Scientist: A proline at the start of a helix, with glutamates nearby, marks this site on ClpS, the bacterial ATP-dependent Clp protease adapter protein.

The target sequence is: MTKQNIISIDGEKQIDTVKKKVEPPPMYKVMLNNDDYTPMEFVIEVLVTYFNINPEKANQLMLTVHTQGRAVCGIFTAEIAETKVMQVNQHSRKYQHPLMCTMEPAQ

The starting nanobody is: QWQLVESGGGLVQAGGSLRLSCTASGFTFSSYYMGWYRQTAGNEREWVAFIISPDSILYADSVKGRFTISRDNAKNTVYLQMNSLKPEDTAVYYCAALHPTEGGTSWGQGTPVTVSS

This is the structural model for those sequences.
């Protein structure tokens, strides 16, 4: 890059060897974990209501949780993932189910 | 042999109402989660409403307050009452039966609904 020759309004310009990097925010998987007590229909309700998953896919994910022990429900930025985990766990305890929602880094 | 048969679709003016029916045969109707999807040309099917249990009924945001799903187990039938219809509701409507333990989905043939402006 050559030097700037045009007066700019501000000093946003540029240092010829340094550029502002914009990296995507860190992403997190939000997971549901199996237990022997939470009803299947409650898991589907959670998936549809809190993750905006259509009921057909929600039924498939519910069975994945049941057969494989856990499933990814979505991938979000940290703040959104924390909110989803909190909302799902609070909702589950309100209805006296042990369903556990957790989050972990996507990478 | 099991099947799902929809009826009740047609042409209606915006602001009008339609009631869709879907009758199931050949399986234990009460064991399935029943619902409705719809599809416009060139797009994927989108869900509309589901009745998971008497106490767990789900609606897509675009239809809340306008559509009502219900079921009559004695008749093996699920209904979709569609009120305050908009041109955006124009689609082919499909009945769906979700099998909670096998994860499969049974589909009806579809019933077209056209809402004219």

How do they meet?

Colleague: The structures and outcomes here are all computed, so better and worse refer to predicted interfaces, never to measured affinities. Numbering runs sequentially along each chain, with no antibody scheme.

That proline is target P55, surrounded by the binder's framework W47, CDR2 F50 and CDR3 L98. Binder Y33, I52 and L58 lie along the neighbouring helix, while binder Y37, H99 and T105 supply hydrogen bonds.

Scientist: What happens with G103S/T105S, in the binder's CDR3?

Colleague: It gives a predicted loss. S105 keeps threonine's hydroxyl and its hydrogen bond to target E56. G103 skims target N59, Q60 and L63, whereas S103 brushes only L63. Target N59 also trades its contact with binder L98 for one with Y33. The loop may be shifting, but either substitution could be responsible.

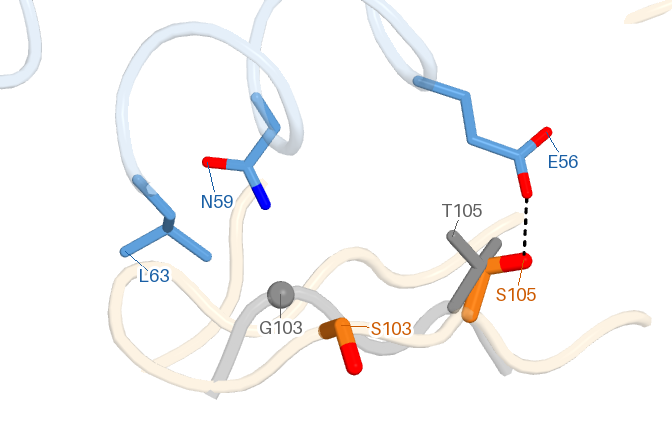
G103S/T105S near target E56, N59 and L63, with old side chains gray, new ones orange and target residues blue. Dashes in these pictures mark polar contacts in a single prediction; a bond that most other predictions lack is treated as absent in the text.

Scientist: And L98M/G103N, in the same loop?

Colleague: This candidate is also a predicted loss. Methionine reaches target P55, E56 and N59 as leucine does, but N103 gives up glycine's faint contact with N59, and binder T105 stops resting against E56. A side chain at 103 may disturb its neighbours, though the pair cannot establish that.

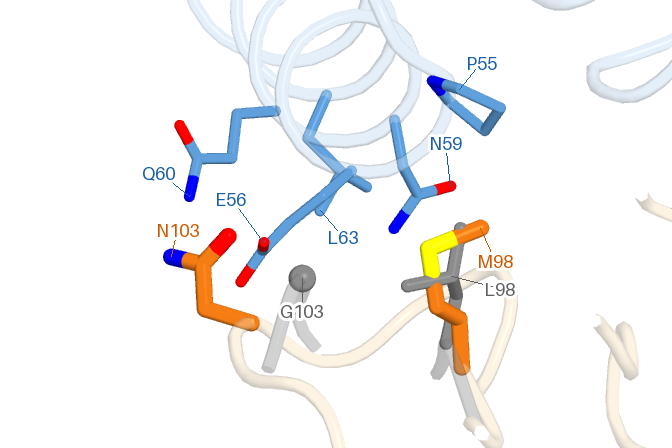
L98M/G103N with target P55, E56, N59, Q60 and L63.

Scientist: How does F50I/L58N, in CDR2, fare?

Colleague: The prediction is a loss. Isoleucine still meets target P55, though without an aromatic face to lay against the proline ring. Binder L58 spans target E45 and V48, while the polar N58 retains only V48. Both substitutions plausibly reduce the nonpolar surface covering the target.

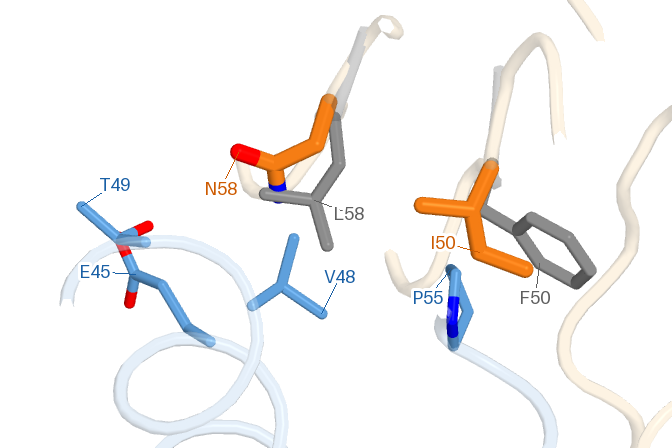
F50I/L58N with target E45, V48, T49 and P55.

Scientist: What about Y33M/E102T, in CDR1 and CDR3?

Colleague: That brings a predicted gain and becomes the working design. Methionine sits against target I44 as tyrosine does, and position 102 only grazes target L63 either way. Binder S53 gains contact with target E41. Removing a negative charge may suit this glutamate-rich site, but neither substitution can be credited alone.

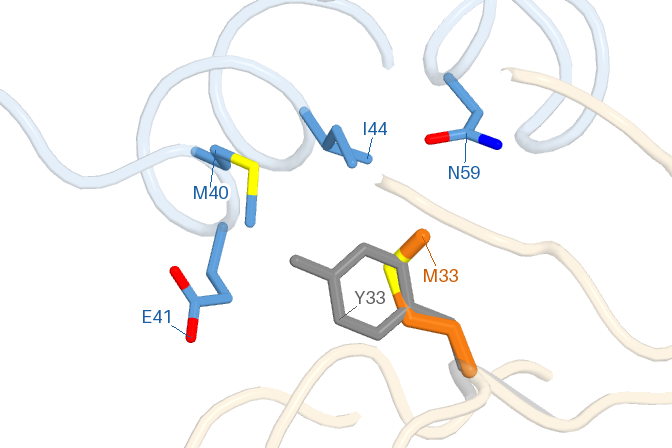
Y33M with target M40, E41, I44 and N59.

Scientist: On that background, what does L98M/T105H do?

Colleague: It produces a large predicted loss. Binder T105 nestles against target E56 and hydrogen-bonds to it, whereas histidine hardly reaches it. M98 loses target N59, and binder Y37 loses its hydrogen bond to target N54. The bulky ring probably fits poorly where a small hydroxyl meets the glutamate, although methionine may contribute.

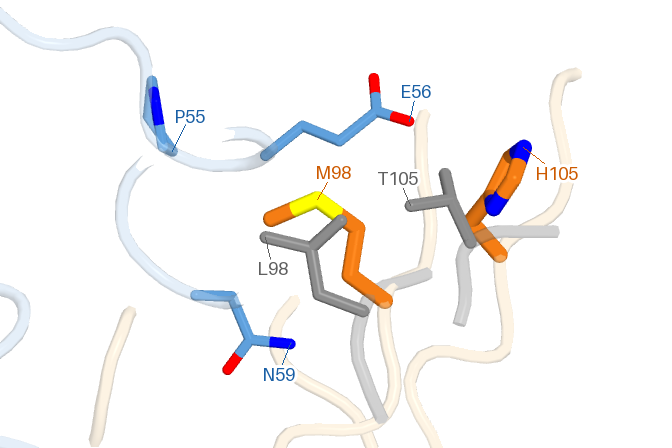
L98M/T105H with target P55, E56 and N59.

Scientist: And T102M/G104T, both in CDR3?

Colleague: A predicted loss follows. M102, like threonine, only brushes target L63. G104 lies lightly against target N59, but T104 makes no consistent contact, and binder L98 also loses N59. Glycine may allow a backbone shape that branched threonine resists.

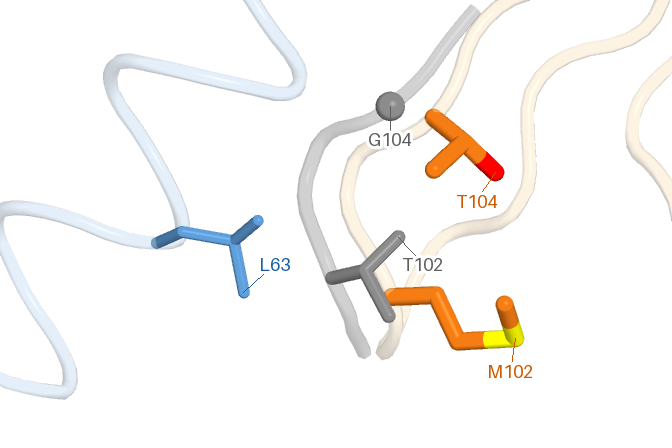
T102M/G104T with target L63.

Scientist: How does L58M/T105N compare?

Colleague: It is a large predicted loss, and the binder can no longer be placed reliably. In the working design, L58 leans on target V48 and T105 hydrogen-bonds to target E56. Altering both could weaken separate parts of the interface, but there are no trustworthy new contacts to examine.

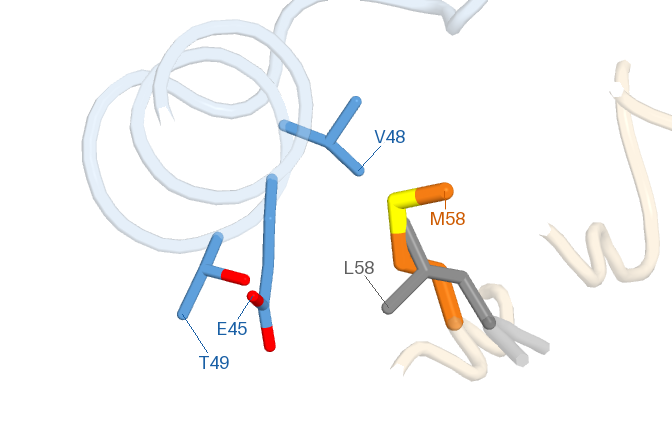
L58M with target E45, V48 and T49.

Scientist: What comes of H99S/G103D, in CDR3?

Colleague: The candidate shows a predicted loss. Binder position 99 hydrogen-bonds to target N59 through its backbone, and serine preserves that bond. D103 loses glycine's light touch on N59, and binder L98 slips away from the same residue. Aspartate adds negative charge and restricts the backbone, either of which might be unfavorable.

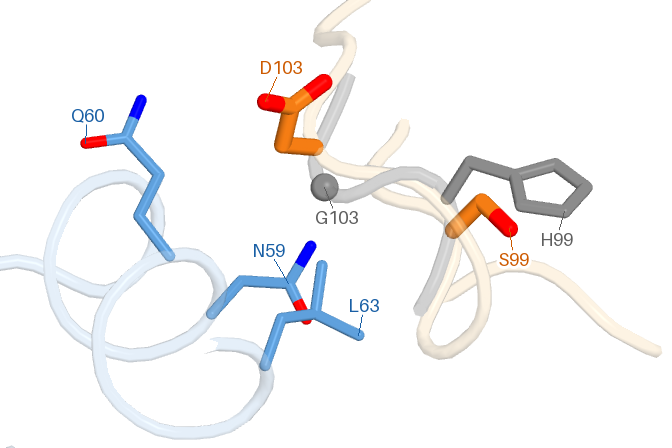
H99S/G103D with target N59, Q60 and L63.

Scientist: And M33Q/G103S?

Colleague: Here the predicted loss is large, with no dependable arrangement of the complex. Glutamine puts a polar amide where methionine covers the hydrophobic target I44, and serine replaces the glycine beside target N59, Q60 and L63. Poorer cover for I44 is a reasonable guess, but the substitutions cannot be separated.

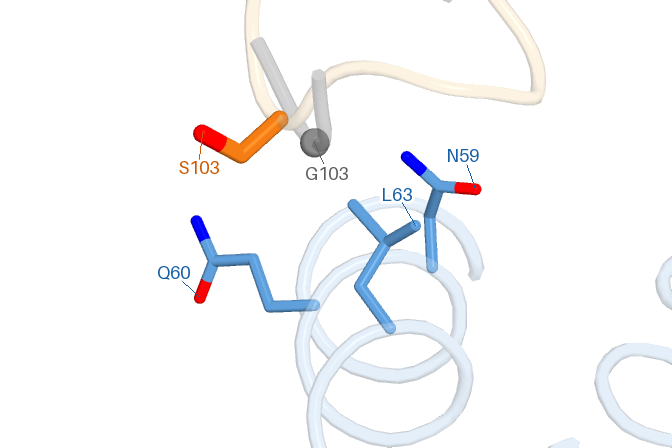
G103S with target N59, Q60 and L63.

Scientist: What does L98H/T102V give?

Colleague: Another large predicted loss, again leaving the binder's position uncertain. L98 normally fits against target P55, E56 and N59, whereas T102 merely skims target L63. That makes the polar ring at 98 the likelier cause, judging only from the old contacts.

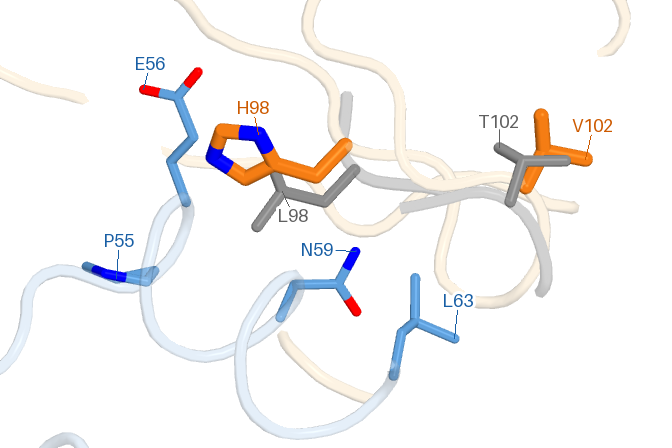
L98H/T102V with target P55, E56, N59 and L63.

Scientist: Suppose CDR3 carries L98F/P100G instead?

Colleague: That also means a large predicted loss. Phenylalanine keeps target E56 but loses P55 and N59, suggesting that shape matters as well as hydrophobicity. G100 retains proline's glancing contacts with target M40, N59, M62 and L63, though it may loosen the loop. In CDR2, I52 picks up target E45 while S53 loses target E41.

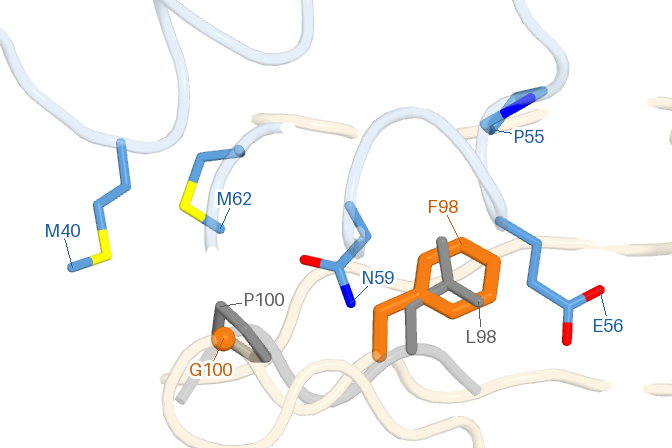
L98F/P100G with target M40, P55, E56, N59 and M62.

Scientist: How about I52Y/L98M, spanning CDR2 and CDR3?

Colleague: The prediction is a large loss. Binder I52 now bridges target E41 and I44. Tyrosine keeps only E41, and the adjacent S53 loses its own contact with E41. M98 preserves leucine's partners, so the contacts point toward a poorly fitting ring at 52, without clearing methionine.

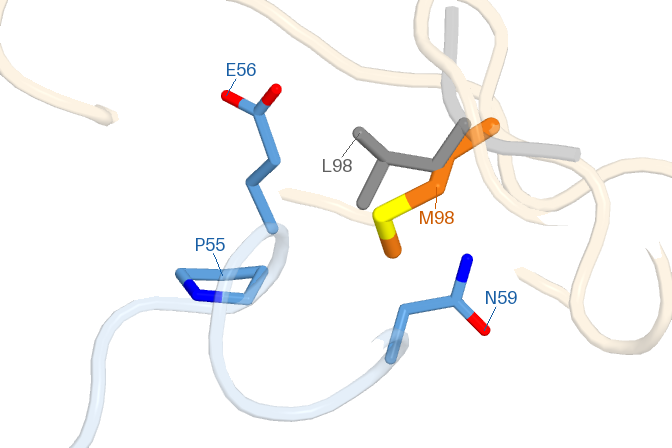
L98M with target P55, E56 and N59.

Scientist: What happens with M33Y/H99S?

Colleague: It yields a predicted gain, and both substitutions enter the working design. Where methionine meets target I44, the restored tyrosine also reaches E41 and N59, apparently spanning both helices. S99 keeps the backbone bond to N59, so its contacts reveal no advantage of its own. The result hints that E102T helps in the earlier pair with Y33M, but no candidate isolates it.

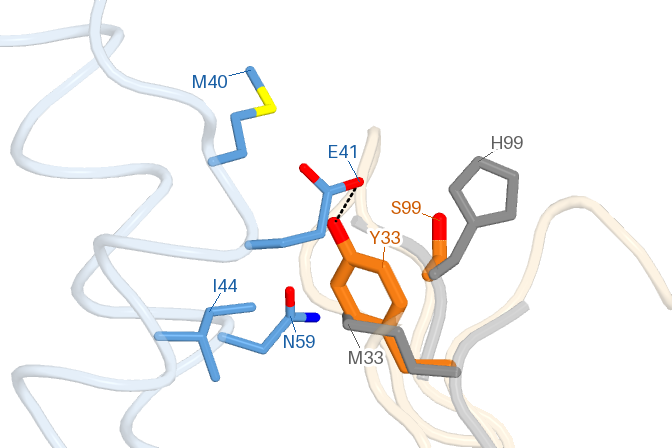
M33Y/H99S with target M40, E41, I44 and N59.

Scientist: And S56I alone, in the binder's CDR2?

Colleague: This is a predicted gain, and it is carried forward. Serine scarcely reaches target E41 and E45, while isoleucine settles against both. As the only substitution, it earns the credit. Glutamate has nonpolar carbons below its charged tip, and isoleucine probably covers those, which would explain a hydrophobic residue suiting an acidic patch.

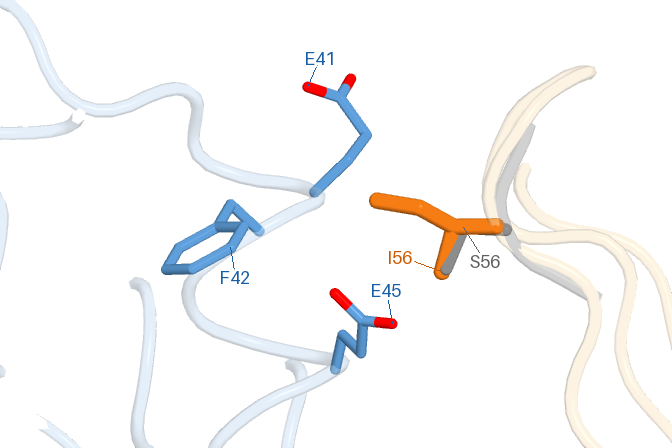
S56I with target E41, F42 and E45.

Scientist: What does G103D do by itself?

Colleague: It registers a predicted loss. Aspartate still brushes target Q60 and L63 but loses glycine's contact with N59. The cost belongs to position 103 this time. Candidates with neutral serine or asparagine there also lose, albeit in pairs, so a need for glycine's small size or flexibility fits better than charge alone.

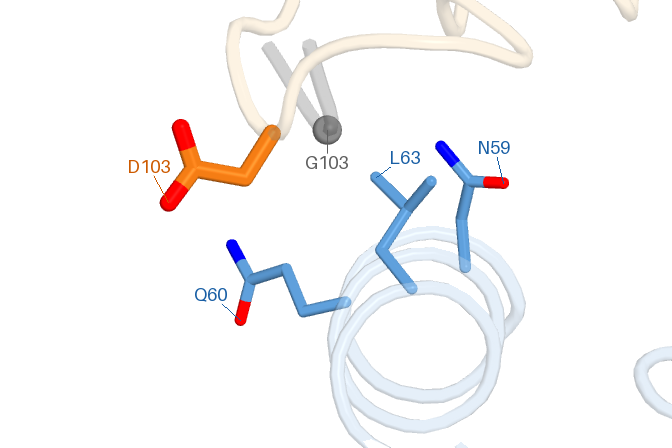
G103D with target N59, Q60 and L63.

Scientist: And Y33S/L98I?

Colleague: A large predicted loss results. In the working design, Y33 hydrogen-bonds to target E41 and lies against E41, I44 and N59, whereas serine makes no lasting contact. I98 keeps target P55, E56 and N59, although binder Y37 loses its bond to target N54. The missing ring is the more visible explanation, but isoleucine's different branching may matter too.

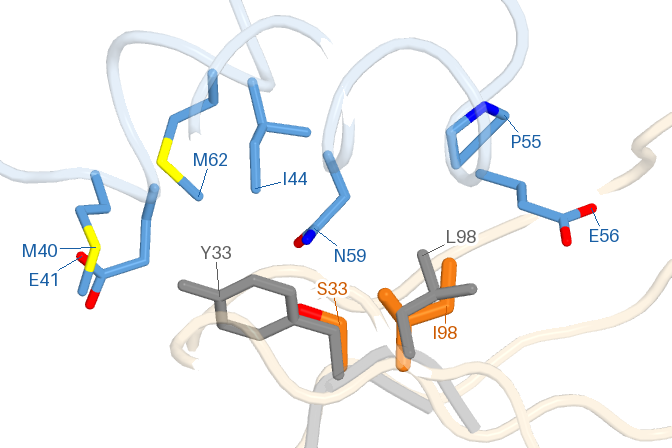
Y33S/L98I with target E41, I44, P55, E56 and N59.

Scientist: How does T101M, in CDR3, turn out?

Colleague: The prediction is essentially unchanged, so the working design keeps threonine. Both side chains only graze target L63, and methionine's extra length apparently finds nothing more to cover.

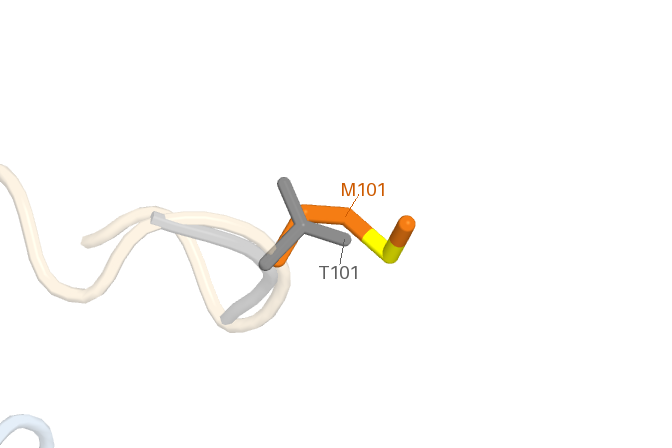
T101M, with no target residue near enough to be drawn.

Scientist: Which candidate ranks highest overall?

Colleague: The one carrying S56I/H99S/E102T, with tyrosine back at 33. It shows a large predicted gain over the start, and its interface is modelled with confidence.

Its sequence is: QWQLVESGGGLVQAGGSLRLSCTASGFTFSSYYMGWYRQTAGNEREWVAFIISPDIILYADSVKGRFTISRDNAKNTVYLQMNSLKPEDTAVYYCAALSPTTGGTSWGQGTPVTVSS

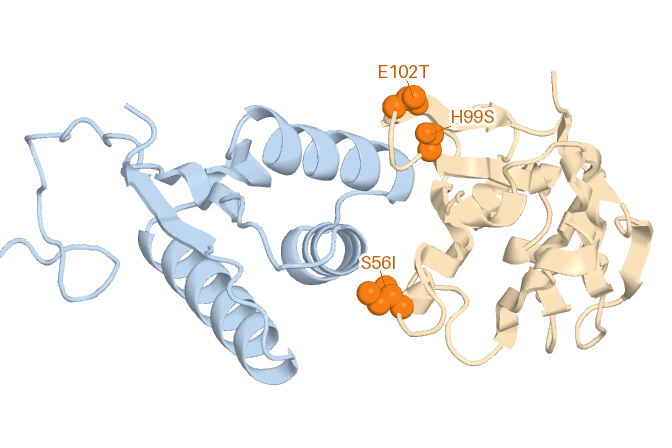
The final complex, with the target pale blue, the binder pale orange and the side chains of S56I/H99S/E102T as orange spheres.

Scientist: So what does this target want from a binder?

Colleague: The predictions favor nonpolar cover combined with well-placed hydrogen bonds. Along the helix bearing target E41, I44, E45 and V48, that means tyrosine at binder position 33 and branched hydrophobic side chains at 52, 56 and 58, with the most direct evidence for I56. Around target P55, the best candidate keeps aromatic W47 and F50 together with L98. Its hydrogen bonds join binder Y33 to target E41, Y37 to target N54 and the E56 backbone, T105 to target E56, and the backbone of S99 to target N59.

In CDR3, the predictions favor leucine at 98, glycine at 103 and threonine at 105, and show no benefit from methionine at 101. They argue against serine or glutamine at 33, a bulky ring at 52 and a polar amide at 58. Most of these cautions rest on paired substitutions, so they are less certain than the case against aspartate at 103.